Interviewer: The target is an acetyltransferase (GNAT) family protein from Propionibacteriaceae.

Target sequence: MAPPRYRSARRDESLLVAALTMQAARAEGRTIPEKFMDRFAETWLALDGQHPVWICEFDGEHVGFLQAARIRPLPWPGVSGGGELREERLFVRAEHAAQGFDVGLRAAAAAWSASRGVRWVPADG

Starting binder sequence: SDEDFTEEEKNEIEALSRAILELLVELEQIAPEGKSIEKLRKIAKQTKNIGILKKALAFVRKKLGQ

Here is the predicted structure of the unmutated complex.
Amino acid sequence: MAPPRYRSARRDESLLVAALTMQAARAEGRTIPEKFMDRFAETWLALDGQHPVWICEFDGEHVGFLQAARIRPLPWPGVSGGGELREERLFVRAEHAAQGFDVGLRAAAAAWSASRGVRWVPADG
Amino acid sequence: SDEDFTEEEKNEIEALSRAILELLVELEQIAPEGKSIEKLRKIAKQTKNIGILKKALAFVRKKLGQ
């Protein structure tokens, strides 16, 4: 059995990110309005990198994702800091709950943040 | 195989294929008796033709009201 893989979603994967978002919304019992997929994908692309997404792949499937927000300070002399990466949404498919994919997704976001001097702010658990 | 494809084309094929597969998860939930789901899954996994993948994606999106 291959281990799970964690990767950032590419800019050209906007429809995939939208589809996964629809799965997460349905899991919360939300109604998906018409044309939501286009609206999400267009907004995500227009915001270009401000809401990075990590995807967990396991056994040939996308079993979860983490959506975050970049908060970037304006530059100031003598102040170093890459800002924050704040968790916005974490979703793992119900049949894969308790397999640690949530931990792995947060670890991927944390590692990305650490490598860039960005403070990782997970959601309250 | 990825013969005769640019890196951009490979990325597009992968993105389309993955989007179709995730939407089929949704479609199975609302229309589980649908006979086209398995054919569409095969197309998403095996087809390297962007035009065919775009048509498949449009079909699935229409079935979902998206």

All structures and binding changes here are computed predictions, not measurements.

What does phenylalanine in place of the binder's Leu23 do?

Designer: It ranks worse, so the starting design remains the template, the design on which each mutation is made. Leu23, in the binder's first helix, rests against the target's Ala19, Met22 and Met37. Phenylalanine yields no reliable bound arrangement, perhaps because its ring fits this hydrophobic patch poorly.

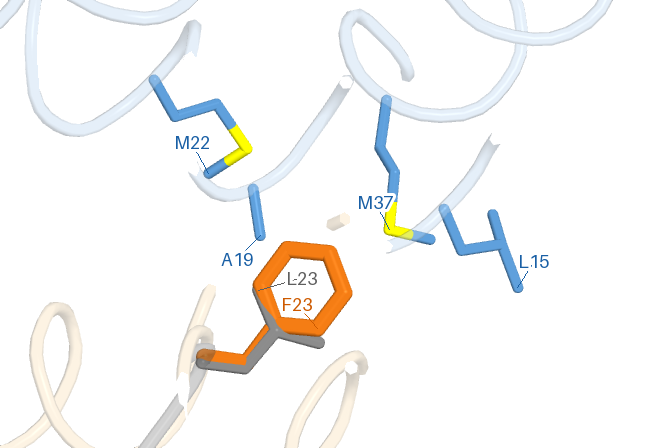
Phenylalanine (orange) in place of Leu23 (gray), with the target's Leu15, Ala19, Met22 and Met37 in blue. These views use one predicted model apiece and draw its polar contacts as dashes; only those that persist from model to model count as bonds in the text.

Interviewer: And methionine in place of Arg61, in the third helix?

Designer: That is predicted to be damaging. Arg61 lies against the target's Met37 and forms a salt bridge with its Asp38. With methionine the binder's placement is uncertain, which suggests that a nonpolar chain cannot make up for the charge pair.

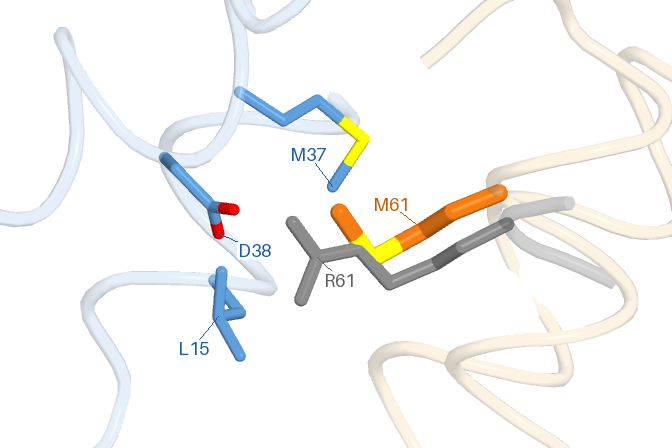
Methionine in place of Arg61, near the target's Leu15, Met37 and Asp38.

Interviewer: Back in the first helix, what about glutamate in place of Asn11?

Designer: It ranks worse. Asn11 touches the target's Arg10, where an acid might seem welcome, yet no dependable complex is predicted. The contacts don't explain why.

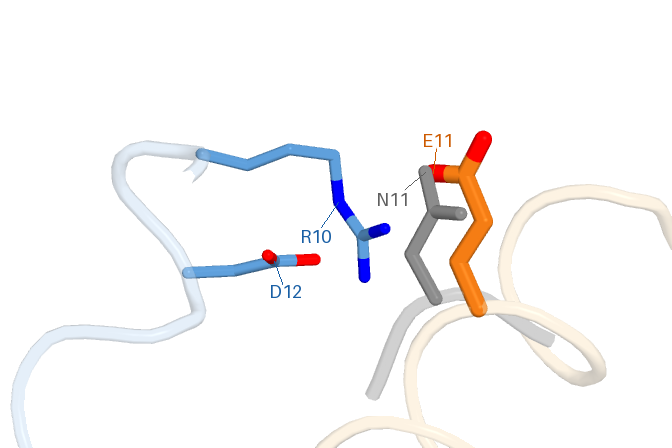
Glutamate in place of Asn11, beside the target's Arg10 and Asp12.

Interviewer: How does aspartate in place of Glu22 fare?

Designer: It ranks far better and becomes the template. Like glutamate, it touches the target's Leu20 and His62, hydrogen bonds to His62, and bonds through its backbone to the target's Gln23. It gives up the side-chain bond to Gln23 and contact with the target's Leu16.

Nearby, the binder's Ala19 now reaches Leu16, and its Val25 meets Gln23. The binder's Arg18 leaves the target's Leu16, Glu57 and similarly charged Arg7, and bonds to the backbone of the target's Gly60. The shorter acid may let the whole helix settle more comfortably.

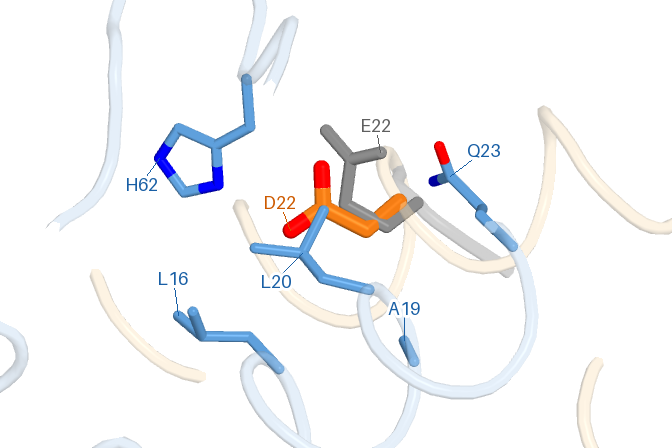
Aspartate in place of Glu22, among the target's Leu16, Leu20, Gln23 and His62.

Interviewer: One turn along, what happens with isoleucine in place of Glu26?

Designer: This step ranks worse, so glutamate stays. Both residues contact the target's Gln23 and Arg26, but isoleucine trades the Arg26 salt bridge for contact with the target's Met22. The binder's tail gains contacts with the target's Lys35 and Phe36, while the binder's Ala19 loses the target's Leu15 and Leu16. In this template, the losses may outweigh the gains.

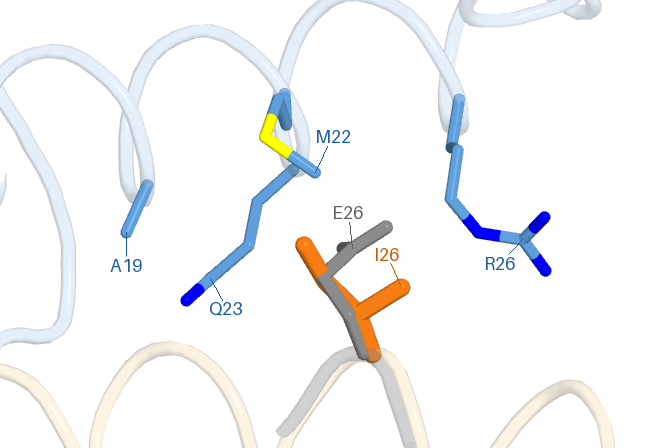
Isoleucine in place of Glu26, with the target's Met22, Gln23 and Arg26.

Interviewer: What about glutamate in place of the binder's Ala19?

Designer: It is predicted to be severely damaging. The alanine nestles against the target's Leu15 and Leu16, and the variant has no convincing placement. A larger, charged side chain probably suits those leucines poorly.

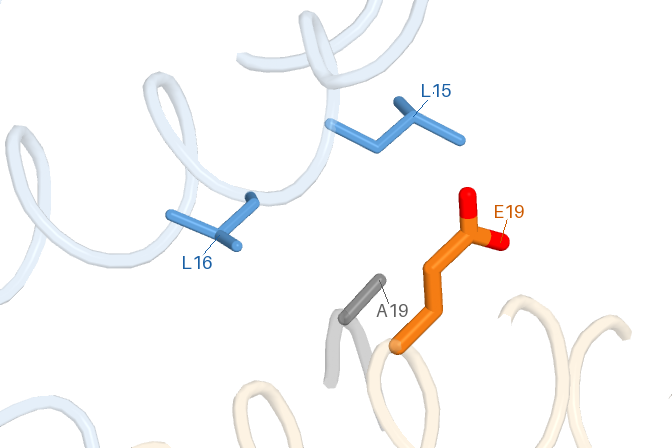
Glutamate in place of Ala19, beside the target's Leu15 and Leu16.

Interviewer: And proline in place of Glu26?

Designer: That ranks far worse, with no trustworthy complex. Proline cannot keep glutamate's salt bridge to the target's Arg26, and it probably also distorts the first helix, since it lacks the backbone hydrogen that helical bonding needs.

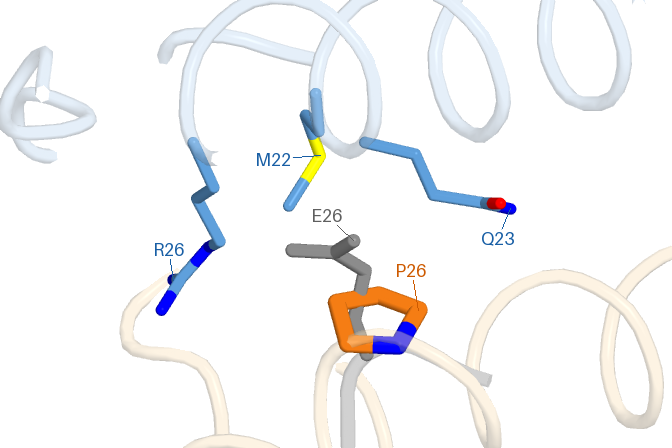
Proline in place of Glu26, near the target's Met22, Gln23 and Arg26.

Interviewer: How about lysine in place of Glu26?

Designer: Lysine ranks far worse too, and its binding mode is unresolved. It puts a positive charge where glutamate pairs with the target's Arg26, so repulsion is a plausible cause.

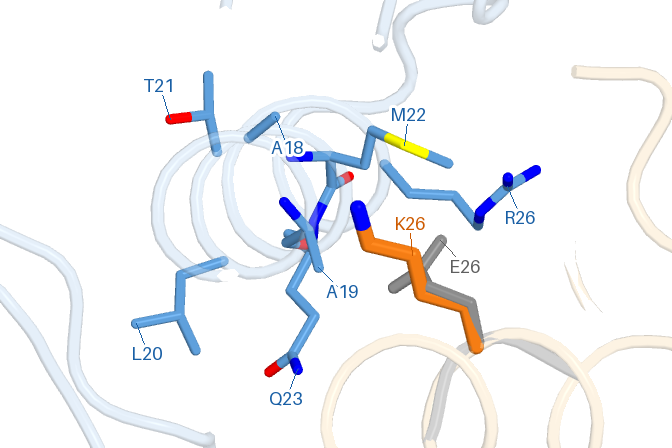
Lysine in place of Glu26, overlaid on the template's pose, with the target's Met22, Gln23 and Arg26.

Interviewer: At the binder's tail, what does aspartate in place of Gln66 do?

Designer: The mutation is predicted to be very damaging. Gln66 lies against the target's Met22 and Met37 and hydrogen bonds to the target's backbone at Pro33, Phe36 and Met37. Aspartate is shorter and lacks the amide's hydrogen bond donor, which may be why no clear placement emerges.

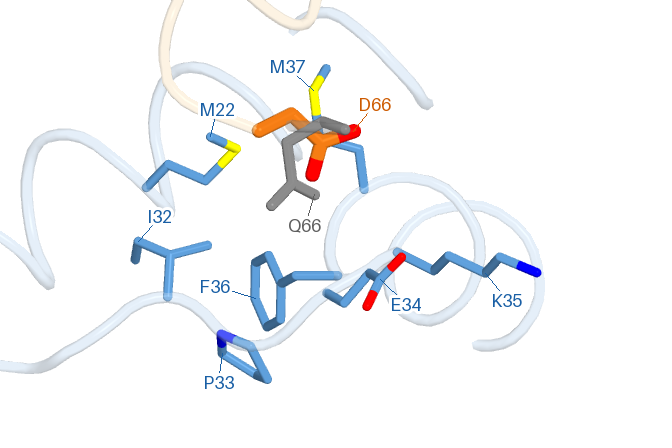
Aspartate in place of Gln66, with the target's Met22 and Ile32 through Met37.

Interviewer: What comes of proline in place of Val25?

Designer: It ranks far worse. Valine touches the target's Gln23 and Arg93, whereas the proline variant cannot be positioned reliably. Disruption of the first helix is again a likely reason.

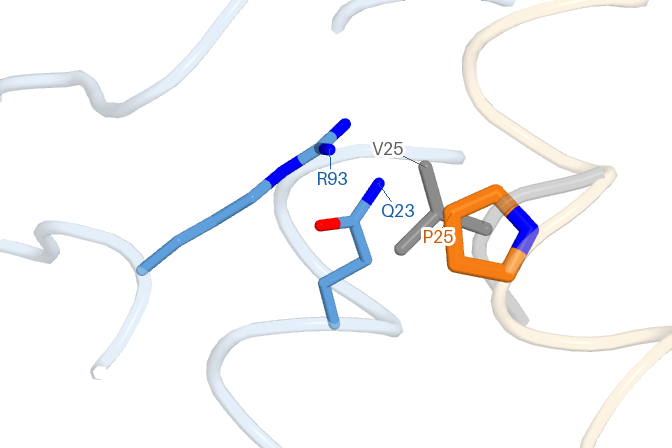
Proline in place of Val25, beside the target's Gln23 and Arg93.

Interviewer: And methionine in place of Gln66?

Designer: This also ranks far worse, leaving the complex uncertain. Methionine could suit the target's Met22 and Met37, but it cannot reproduce glutamine's hydrogen bonds to the target's backbone. Together with aspartate, it suggests that the amide matters.

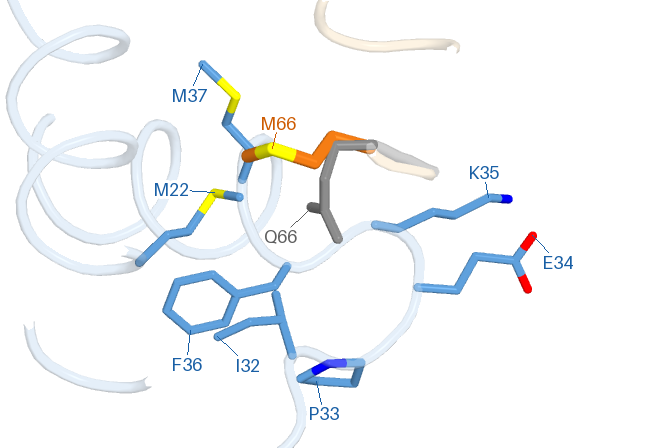
Methionine in place of Gln66, overlaid on the template's pose, with the target's Met22 and Ile32 through Met37.

Interviewer: How does serine in place of Glu14 rank?

Designer: Better, and it joins Asp22 in the template. Glu14, in the first helix, forms a salt bridge with the target's Arg10, while serine makes no lasting contact with the target. That doesn't explain the gain, but the bridge appears dispensable.

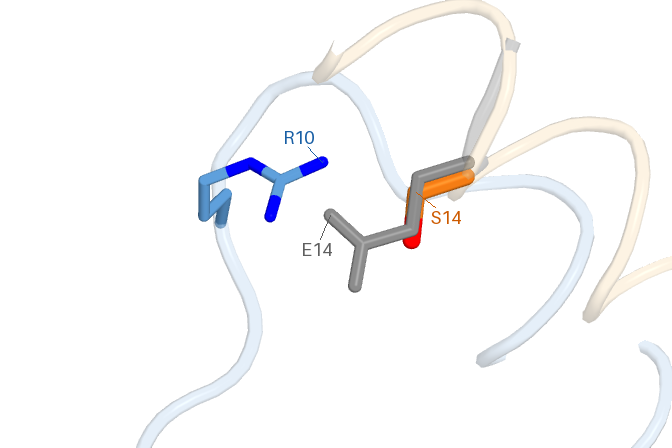
Serine in place of Glu14, near the target's Arg10.

Interviewer: What about alanine in place of Arg18?

Designer: It ranks worse and is not kept. In this template, Arg18 leans on the target's His62. Alanine touches the target's Leu16 instead, while the binder's Ala19 loses that leucine, which may account for the cost.

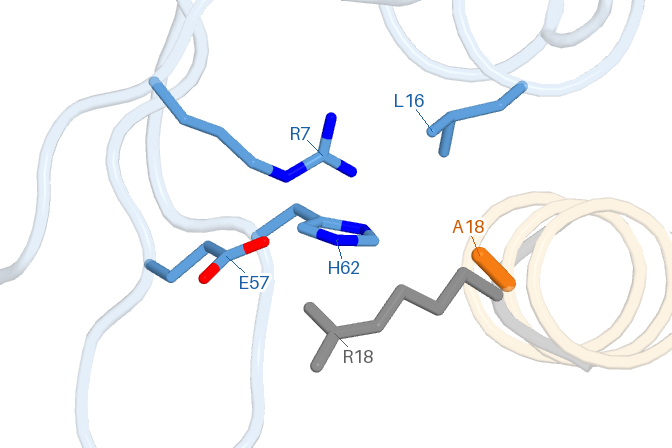
Alanine in place of Arg18, with the target's Arg7, Leu16, Glu57 and His62.

Interviewer: And histidine in place of Asp22?

Designer: That is predicted to be highly damaging. Aspartate fits against the target's Leu20 and His62, with hydrogen bonds to His62 and Gln23. Histidine gives no credible bound structure, possibly because this spot favors a short acid over a bulky ring.

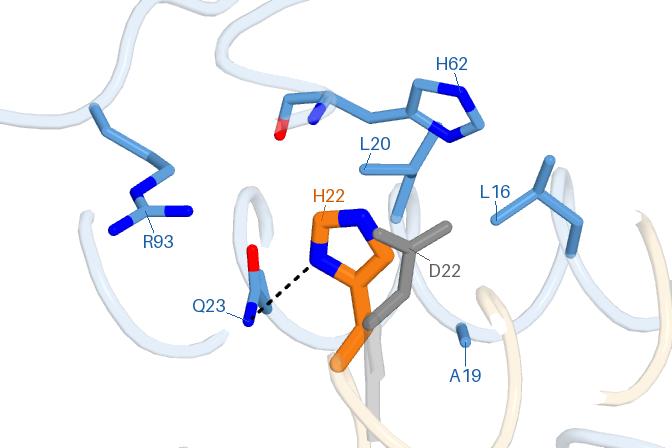
Histidine in place of Asp22, among the target's Leu20, Gln23, His62 and Arg93.

Interviewer: What does glycine in place of Arg18 do?

Designer: It is predicted to be advantageous and enters the template. Where arginine rests on the target's His62, glycine only grazes that residue and the target's Leu16. Having no side chain may leave the neighboring packing undisturbed, but alanine is also small and ranks worse, so the explanation is tentative.

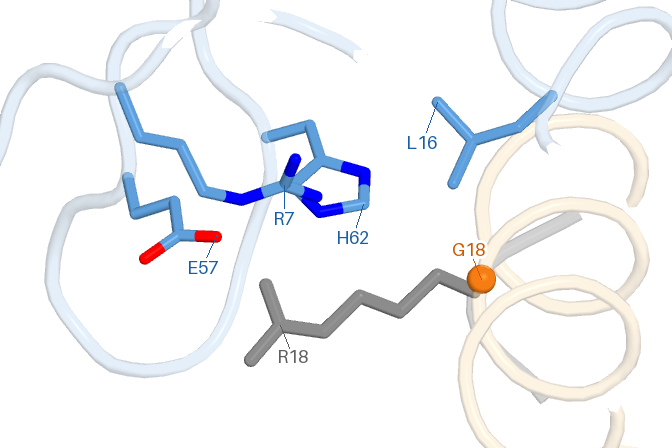
Glycine in place of Arg18, with the target's Arg7, Leu16, Glu57 and His62.

Interviewer: How about histidine in place of Leu23?

Designer: It ranks far worse. Histidine still meets the target's Ala19, Met22 and Met37. The binder's Glu26 gains a hydrogen bond to the backbone of the target's Gln23, but the binder's Ala19 loses the target's Leu15. As with phenylalanine, a ring may fit badly, and this one also brings polarity to a hydrophobic patch.

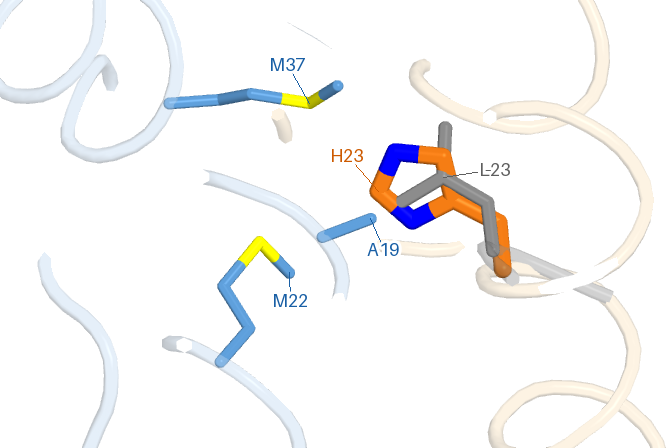
Histidine in place of Leu23, against the target's Ala19, Met22 and Met37.

Interviewer: What happens with isoleucine in place of Glu26 on the current template?

Designer: Here it ranks better and is carried forward. Again it exchanges the salt bridge to the target's Arg26 for contact with Met22, while still touching Gln23 and Arg26. This time the binder's Ala19 keeps both target leucines, so the added hydrophobic contact may come at less cost. The template now carries Ser14 and Gly18, and neither can be singled out as the cause of the reversal.

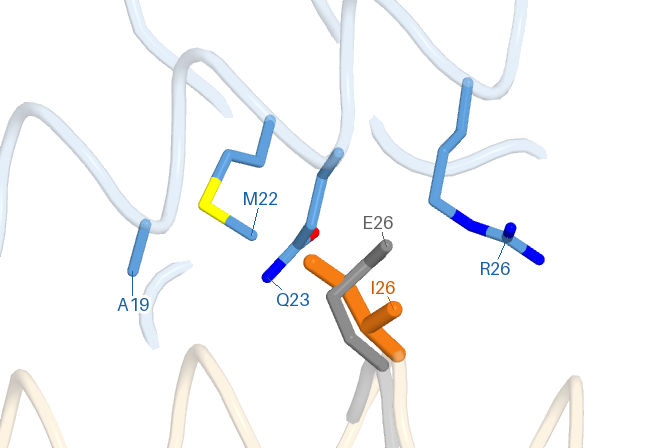
Isoleucine in place of Glu26, with the target's Ala19, Met22, Gln23 and Arg26.

Interviewer: And aspartate in place of Gln29?

Designer: It is predicted to be tolerated, ranking about the same, so the template is unchanged. At this first-helix position, a hydrogen bond to the target's Arg26 becomes a salt bridge, while the binder's Gln66 loses some packing against the target's Phe36. The effects may cancel.

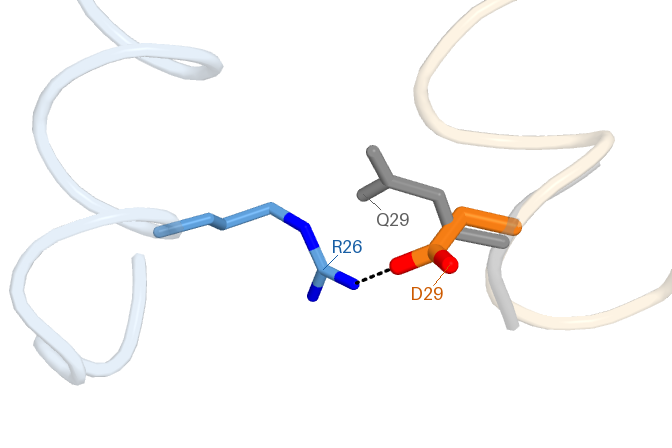
Aspartate in place of Gln29, beside the target's Arg26.

Interviewer: Which design ranks best overall?

Designer: The one with serine in place of Glu14, glycine in place of Arg18, aspartate in place of Glu22 and isoleucine in place of Glu26. It ranks far better than the start, and its interface is predicted with confidence.

Final binder sequence: SDEDFTEEEKNEISALSGAILDLLVILEQIAPEGKSIEKLRKIAKQTKNIGILKKALAFVRKKLGQ

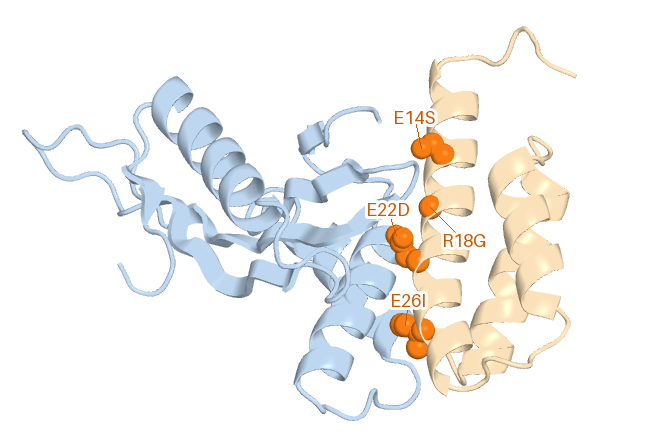
The whole final complex, with the target pale blue, the binder pale orange and the side chains that differ from the start as orange spheres.

Interviewer: So what does this target want from a binder?

Designer: The predictions favor an unbroken first helix with compact, well-matched side chains. That means a small nonpolar Ala19 against the target's Leu15 and Leu16, a short acidic Asp22 by its His62, and an aliphatic Leu23 on its Met22 and Met37. The binder's Val25 and Ile26 extend that surface, though isoleucine is favored only in the template with serine at 14 and glycine at 18.

Around this center, they favor the binder's Asn11 beside the target's Arg10, a positive Arg61 paired with the target's Asp38, and the amide of Gln66 bonded to the target's backbone. Binder position 29 accepts glutamine or aspartate.

In the binder, they disfavor proline at 25 or 26, aromatic rings at 23, histidine at 22, glutamate at 11 or 19, alanine at 18, and lysine facing the target's Arg26. Salt bridges need judging individually, since the predictions favor keeping the one at 61 while letting those at 14 and 26 go.